Tuning a minibinder against a desulfoferrodoxin domain protein

The target is a desulfoferrodoxin ferrous iron-binding domain-containing protein from Candidatus Caldatribacterium: MIGLALSVFAGNLALAHPPSQIAASFDPETSLLMIRILHSVPDPRGDHYIDEVRVFLNGKEVIRQYFFSQLSAQEQQAQYLIVDAKKGDVLEVFAHCSKFGDRKVQLTVE

The starting design is a 66-residue minibinder: MVRIEVRIEREGDRYRVYLLIIFPNGNYQIIEYFFPYIDDEDTLRSVVRETVEIQRSLAEEQERLR

The site centres on an exposed target strand, whose Val62, Arg64 and Tyr66 pair through backbone hydrogen bonds with the binder's third strand. Target Phe67 and Phe68 offer aromatic surface at one end, while the binder's helix lies across target Leu32, Leu71, Gln79, Leu81 and Val83. All structures and binding changes here are computed, not measured.

Each candidate is compared with the template, the best design so far. Residues are the binder's unless marked as the target's.

Would the D13V candidate bind better or worse than the template? Neither; the prediction is about the same. Asp13, in a loop, only grazes target Lys60, and valine makes no lasting contact, so that charge seems to contribute little.

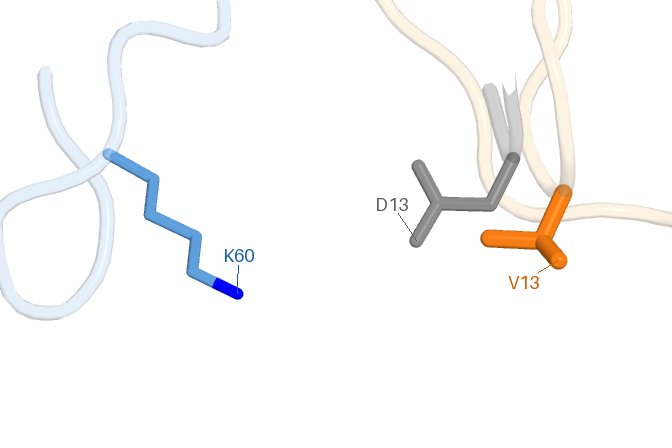
D13V near target Lys60, with the old side chain gray, the new one orange and target residues blue. These views use one predicted model apiece and draw its polar contacts as dashes; the discussion ignores those that don't recur across predictions.

If we introduce E50D, should we expect improvement? No, expect no meaningful change. Helical Glu50 rests against target Leu81, which the shorter aspartate hardly reaches. This packing appears dispensable.

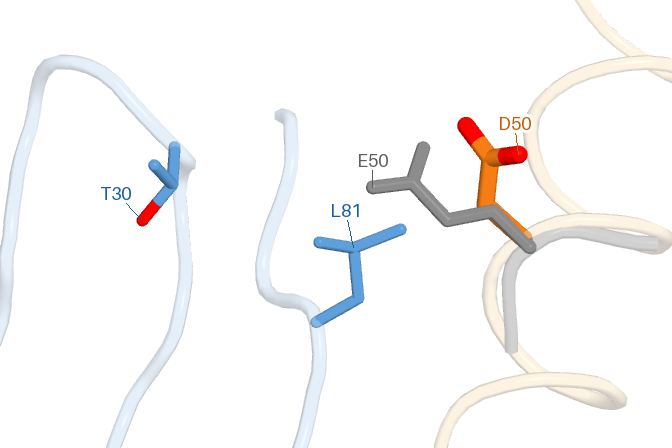
E50D with target Thr30 and Leu81.

Are D13H, I30V, I31V and E32P together deleterious? Yes, severely so in the prediction, which finds no reliable bound arrangement. In the template, Ile30 and Ile31 lie against target Tyr66 and Gln65, and Glu32 pairs with the backbone of target Arg64. Proline lacks an amide hydrogen and distorts strands, making it the likeliest culprit, though it is not tested alone.

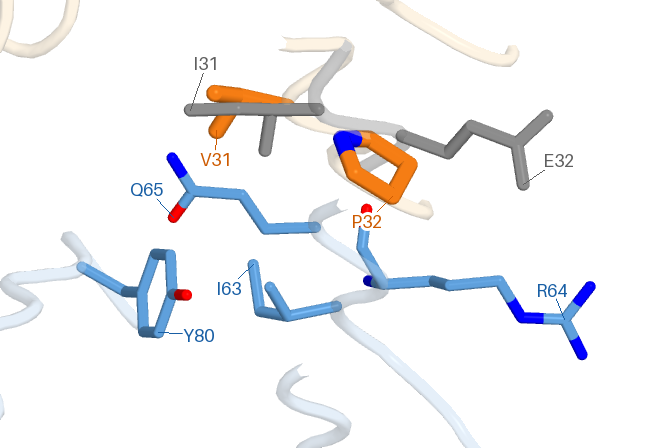
E32P and I31V laid onto the template's pose, with target Ile63, Arg64, Gln65 and Tyr80.

Is Q29L favourable or unfavourable for binding? It is predicted to be strongly unfavourable. Leucine keeps Gln29's packing on target Phe67 and Phe68 but cannot hydrogen-bond to target Gln65. That bond is the visible loss, yet the contacts do not establish why the drop is so large, especially as Glu32 gains a salt bridge to target Arg64.

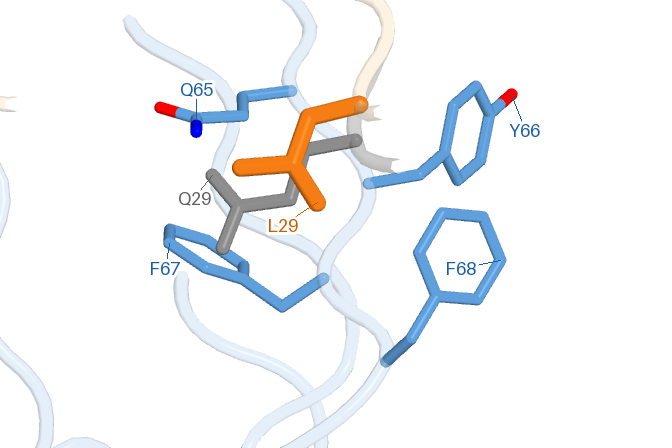
Q29L with target Gln65, Tyr66, Phe67 and Phe68.

Does V47D weaken the binder's hold? No, the modelled hold is about the same. Aspartate sits against target Val83 as valine does, suggesting that this helix position is exposed enough to accept a charge.

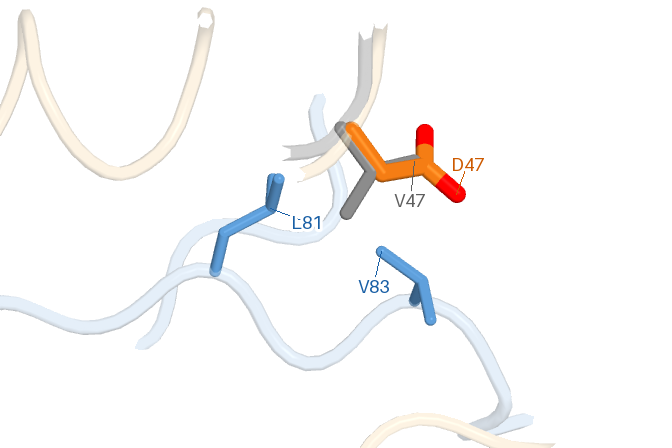
V47D with target Leu81 and Val83.

Is the I30R candidate likely to gain or lose affinity? It is predicted to gain, and it becomes the template. Arginine preserves both the backbone bond and the packing with target Tyr66, while Ile54 picks up target Gln79. Arginine can lie well along an aromatic ring, but the nearly unchanged contacts leave the gain unexplained.

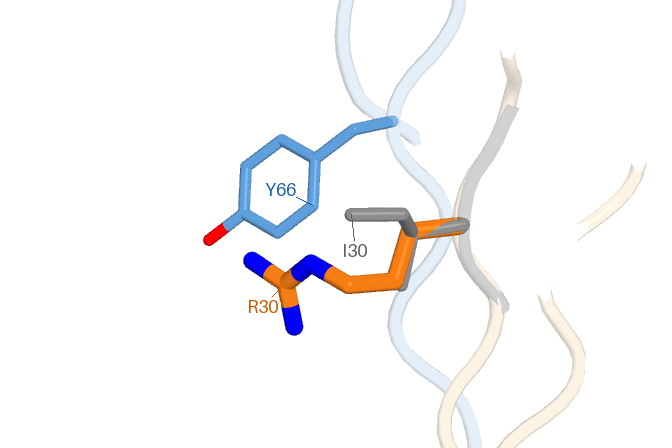
I30R with target Tyr66.

Would I54R bind better or worse than the template? Far worse, by prediction. Helical Ile54 contacts target Leu32 and Gln79, whereas arginine contacts target Leu32 and Leu81. The probable cost is confining a bulky, charged group between two leucines.

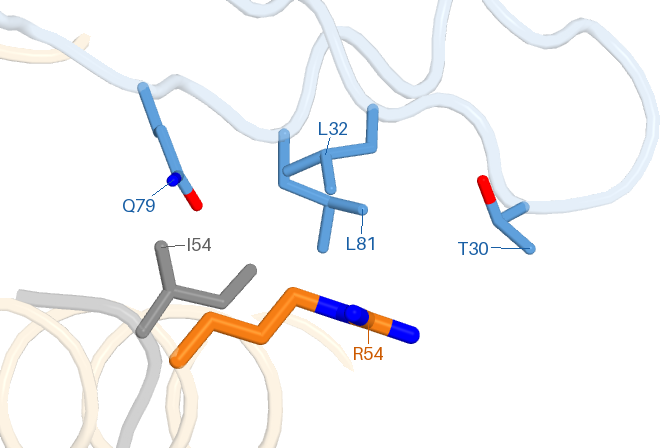
I54R with target Thr30, Leu32, Gln79 and Leu81.

If we introduce N27R, Y33A, D39T and R66Q, should we expect improvement? Yes, improvement is expected, and this candidate becomes the template. Arg27 keeps the contact with target Phe68, and position 39 stays clear of the interface. Ala33 gives up tyrosine's packing on target Ile63 and Tyr80, while terminal Gln66 settles against target Arg45, which Arg66 only brushed.

Nearby, Phe34 shifts its packing from target Val62 to Lys60, Pro36 moves from target Val83 to Val62, and Tyr37 gains a backbone hydrogen bond to target Asp84. Removing a bulky ring may let this segment reseat, and removing Arg66 may ease charge repulsion, but no single mutation can be credited.

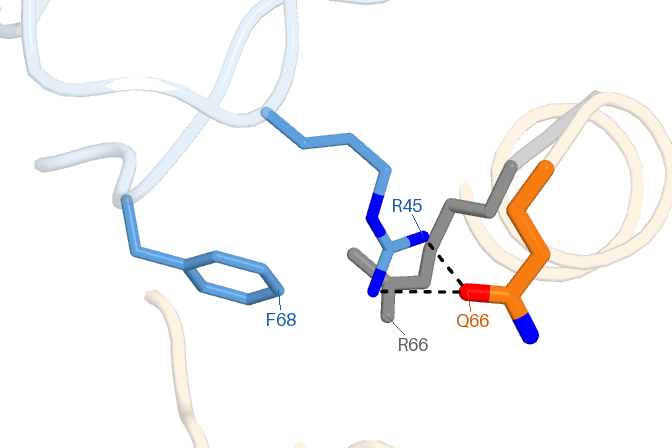
R66Q with target Arg45 and Phe68.

Are F23Y, Y28N, E32D and E50V together deleterious? Yes, the predicted loss is large. Tyr23 still meets target Phe68, Asn28 still skims it, Asp32 keeps its backbone pairing and Val50 rests on target Leu81. Only Arg30's packing on target Tyr66 disappears, so the contacts explain little. Asparagine and aspartate are poor strand formers and might unsettle the pairing strand.

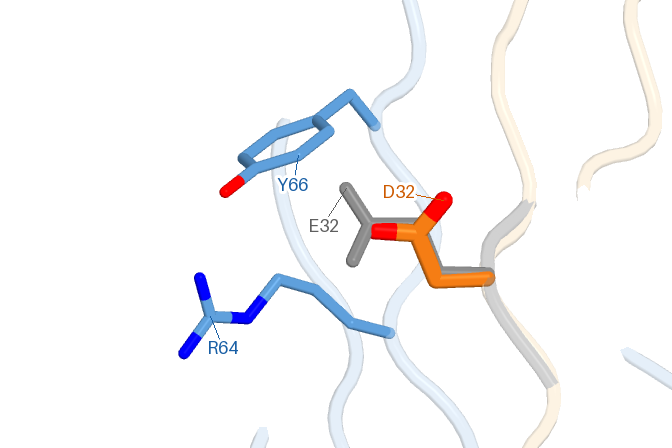
E32D with target Arg64 and Tyr66.

Is R30G favourable or unfavourable? Neither; it looks neutral in the model. Glycine retains the backbone bond to target Tyr66 but loses the packing. Gln29 takes over that contact, perhaps compensating, and trades its hydrogen bond with target Gln65 for one to the backbone of target Phe68.

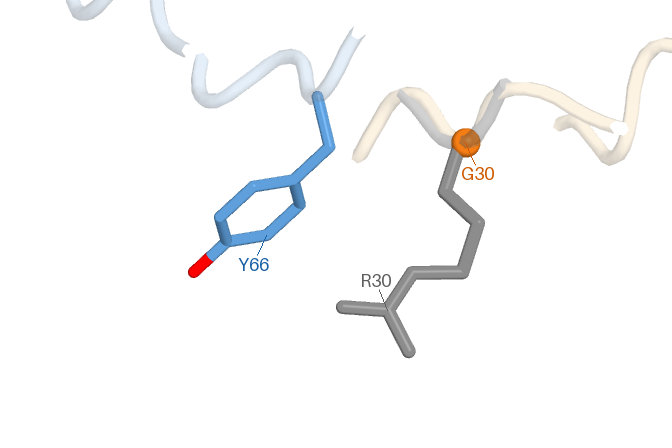
R30G with target Tyr66.

Do I21L, R30Y, L58Q and L65T weaken the hold? No, it is predicted to stay about level. Leu21 remains off the interface, Tyr30 keeps both contacts with target Tyr66, and Gln58 stays against target Gln79. Thr65 adds a hydrogen bond to the backbone of target Leu71, with no evident net benefit.

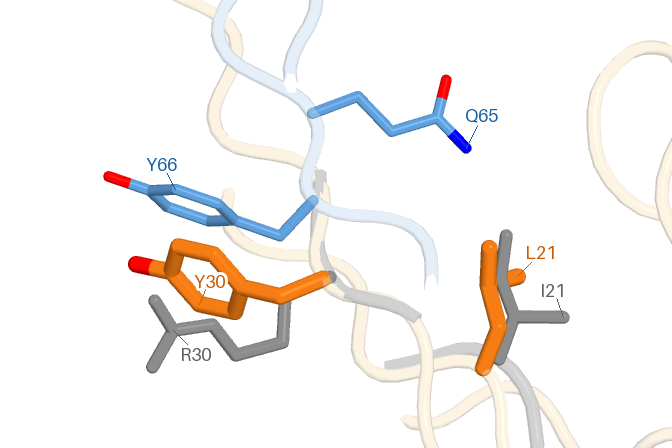
R30Y and I21L with target Gln65 and Tyr66.

Is a candidate with E32Y, P36W, E50S and L58Y likely to gain or lose affinity? Likely neither; predicted affinity holds. Tyr32 keeps the strand pairing and reaches target Tyr66. Trp36 exchanges proline's packing for contact with target Lys60 and hydrogen bonds to target Glu61 and Asp84. Tyr58 stays on target Gln79, while Ser50 nearly lets go of target Leu81. Gains and losses may cancel.

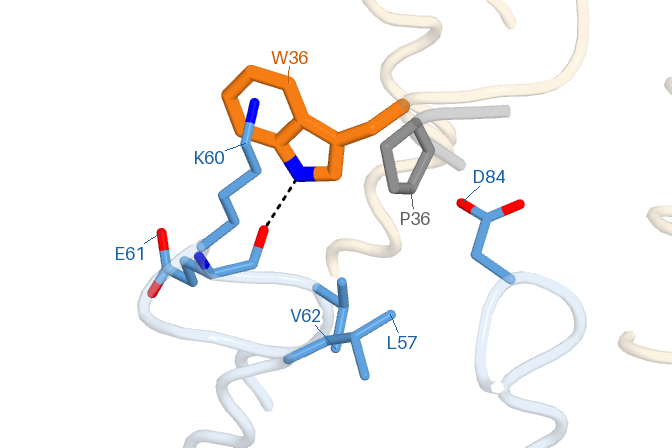
P36W with target Leu57, Lys60, Glu61, Val62 and Asp84.

Would R30W bind better or worse than the template? The prediction is about the same. Tryptophan reproduces arginine's backbone bond and packing with target Tyr66, so a positive charge seems unnecessary here.

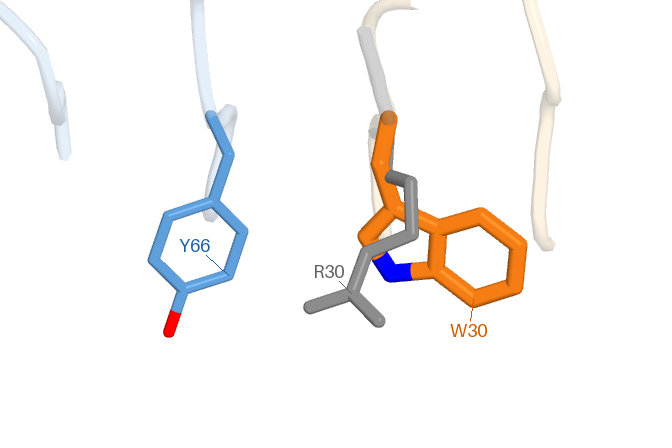
R30W with target Tyr66.

If we introduce Q29M, R30I, F34W and F35L, should we expect improvement? No, expect little change. Trp34 spreads across target Glu61, Val62 and Ile63, but Ile30 loses the packing on target Tyr66, Leu35 eases off target Val83, and Tyr37 releases target Asp84. Met29 covers target Phe67 and Phe68 without bonding to target Gln65. Losing that bond is therefore tolerable in this setting, and leucine's earlier penalty may also reflect its branched shape.

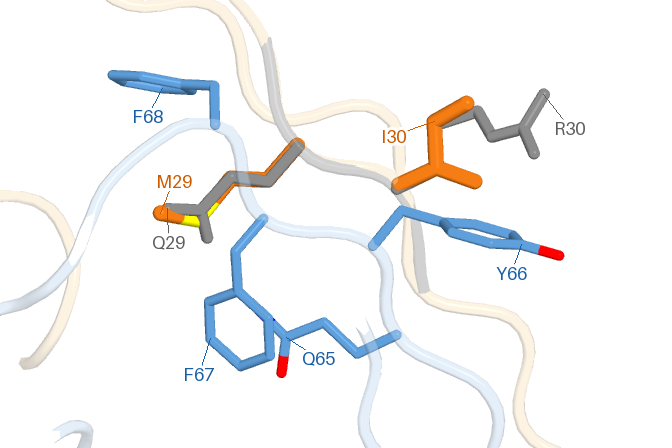
Q29M and R30I with target Gln65, Tyr66, Phe67 and Phe68.

Is E32R deleterious? No, it is computed to be neutral. The backbone pairing survives, and arginine forms a salt bridge with target Glu61 while approaching the like charge of target Arg64. Attraction and repulsion plausibly offset each other.

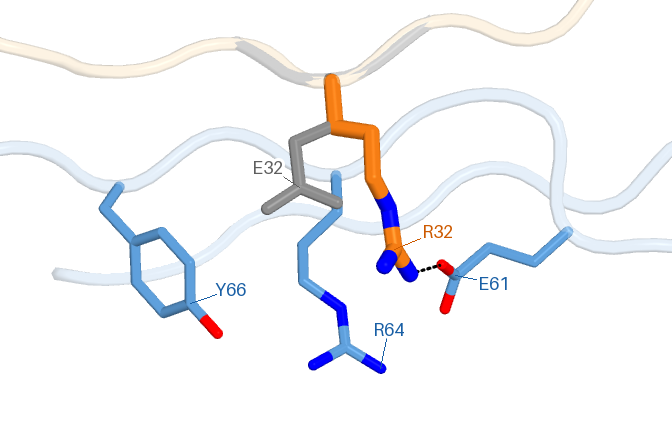
E32R with target Glu61, Arg64 and Tyr66.

Is Y28T favourable or unfavourable? Neither, according to the prediction. Both side chains merely skirt target Phe68, and threonine suits a strand. Gln29's bond to target Gln65 and Gln62's contact with target Leu71 lapse without apparent cost.

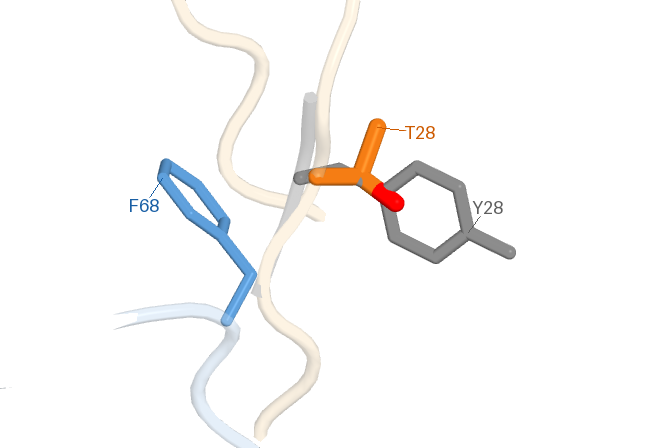
Y28T with target Phe68.

Does R30K weaken the hold? No, the modelled hold is essentially unaffected. Lysine loses the packing on target Tyr66 but keeps the backbone bond, again suggesting that this template needs little from the side chain.

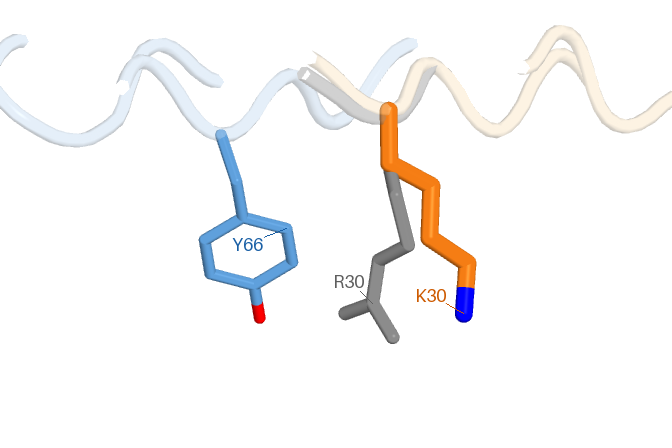
R30K with target Tyr66.

Is a candidate with R30K, A33E, E50L and Q55E likely to gain or lose affinity? It is predicted to lose heavily, with no dependable bound arrangement. R30K alone is neutral, which points to the other mutations or their combination. Glu33 could push a charge toward target Val62 and Ile63, and Glu55 lacks the amide with which Gln55 can donate a hydrogen bond to the backbone of target Gln79. Leu50, beside target Leu81, cannot be ruled out either.

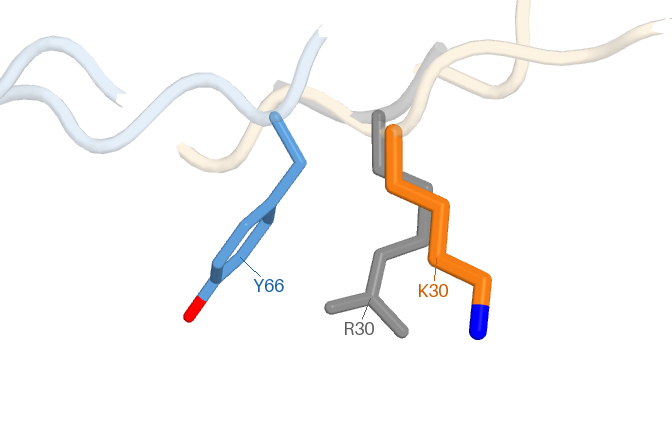
R30K laid onto the template's pose, with target Tyr66.

The best design carries N27R, I30R, Y33A, D39T and R66Q, and is predicted to bind far better than the start, with a confidently modelled interface: MVRIEVRIEREGDRYRVYLLIIFPNGRYQRIEAFFPYITDEDTLRSVVRETVEIQRSLAEEQERLQ

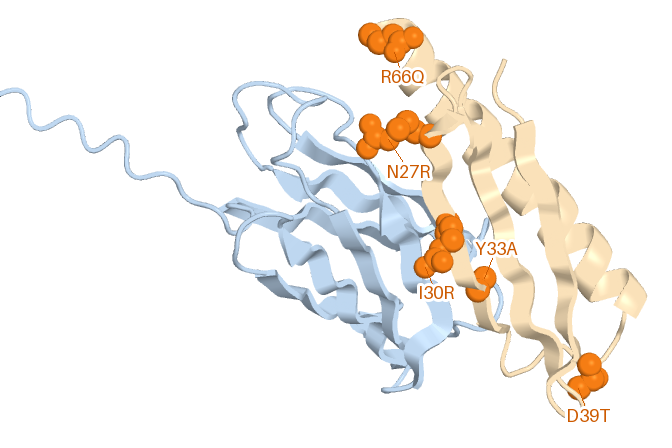
The final complex, with the target pale blue, the binder pale orange and side chains that differ from the start as orange spheres.

The predictions favour a binder whose positions 30, 32 and 34 pair with the backbone of target Tyr66, Arg64 and Val62. Arginine at 30 improves on the original isoleucine, although the later template accepts many side chains there. Position 32 takes glutamate, arginine or tyrosine. Phe23, Arg27 and Gln29 cover target Phe68, and glutamine is the safest choice at 29.

Along the helix, the predictions favour hydrophobic isoleucine at 54 against target Leu32 and Leu81, while positions 47, 50 and 58 accept polar residues. The best design also keeps Gln55 bonded to target Gln79, and combines a small Ala33, a neutral Gln66 beside target Arg45 and a loop resting on target Val83 and Asp84.

The clearest things to avoid are arginine at 54 and leucine at 29. Proline or aspartate at 32 and glutamate at 33 or 55 are also suspect, though each appears only alongside other mutations. An added hydrogen bond or salt bridge is not in itself enough to improve predicted binding.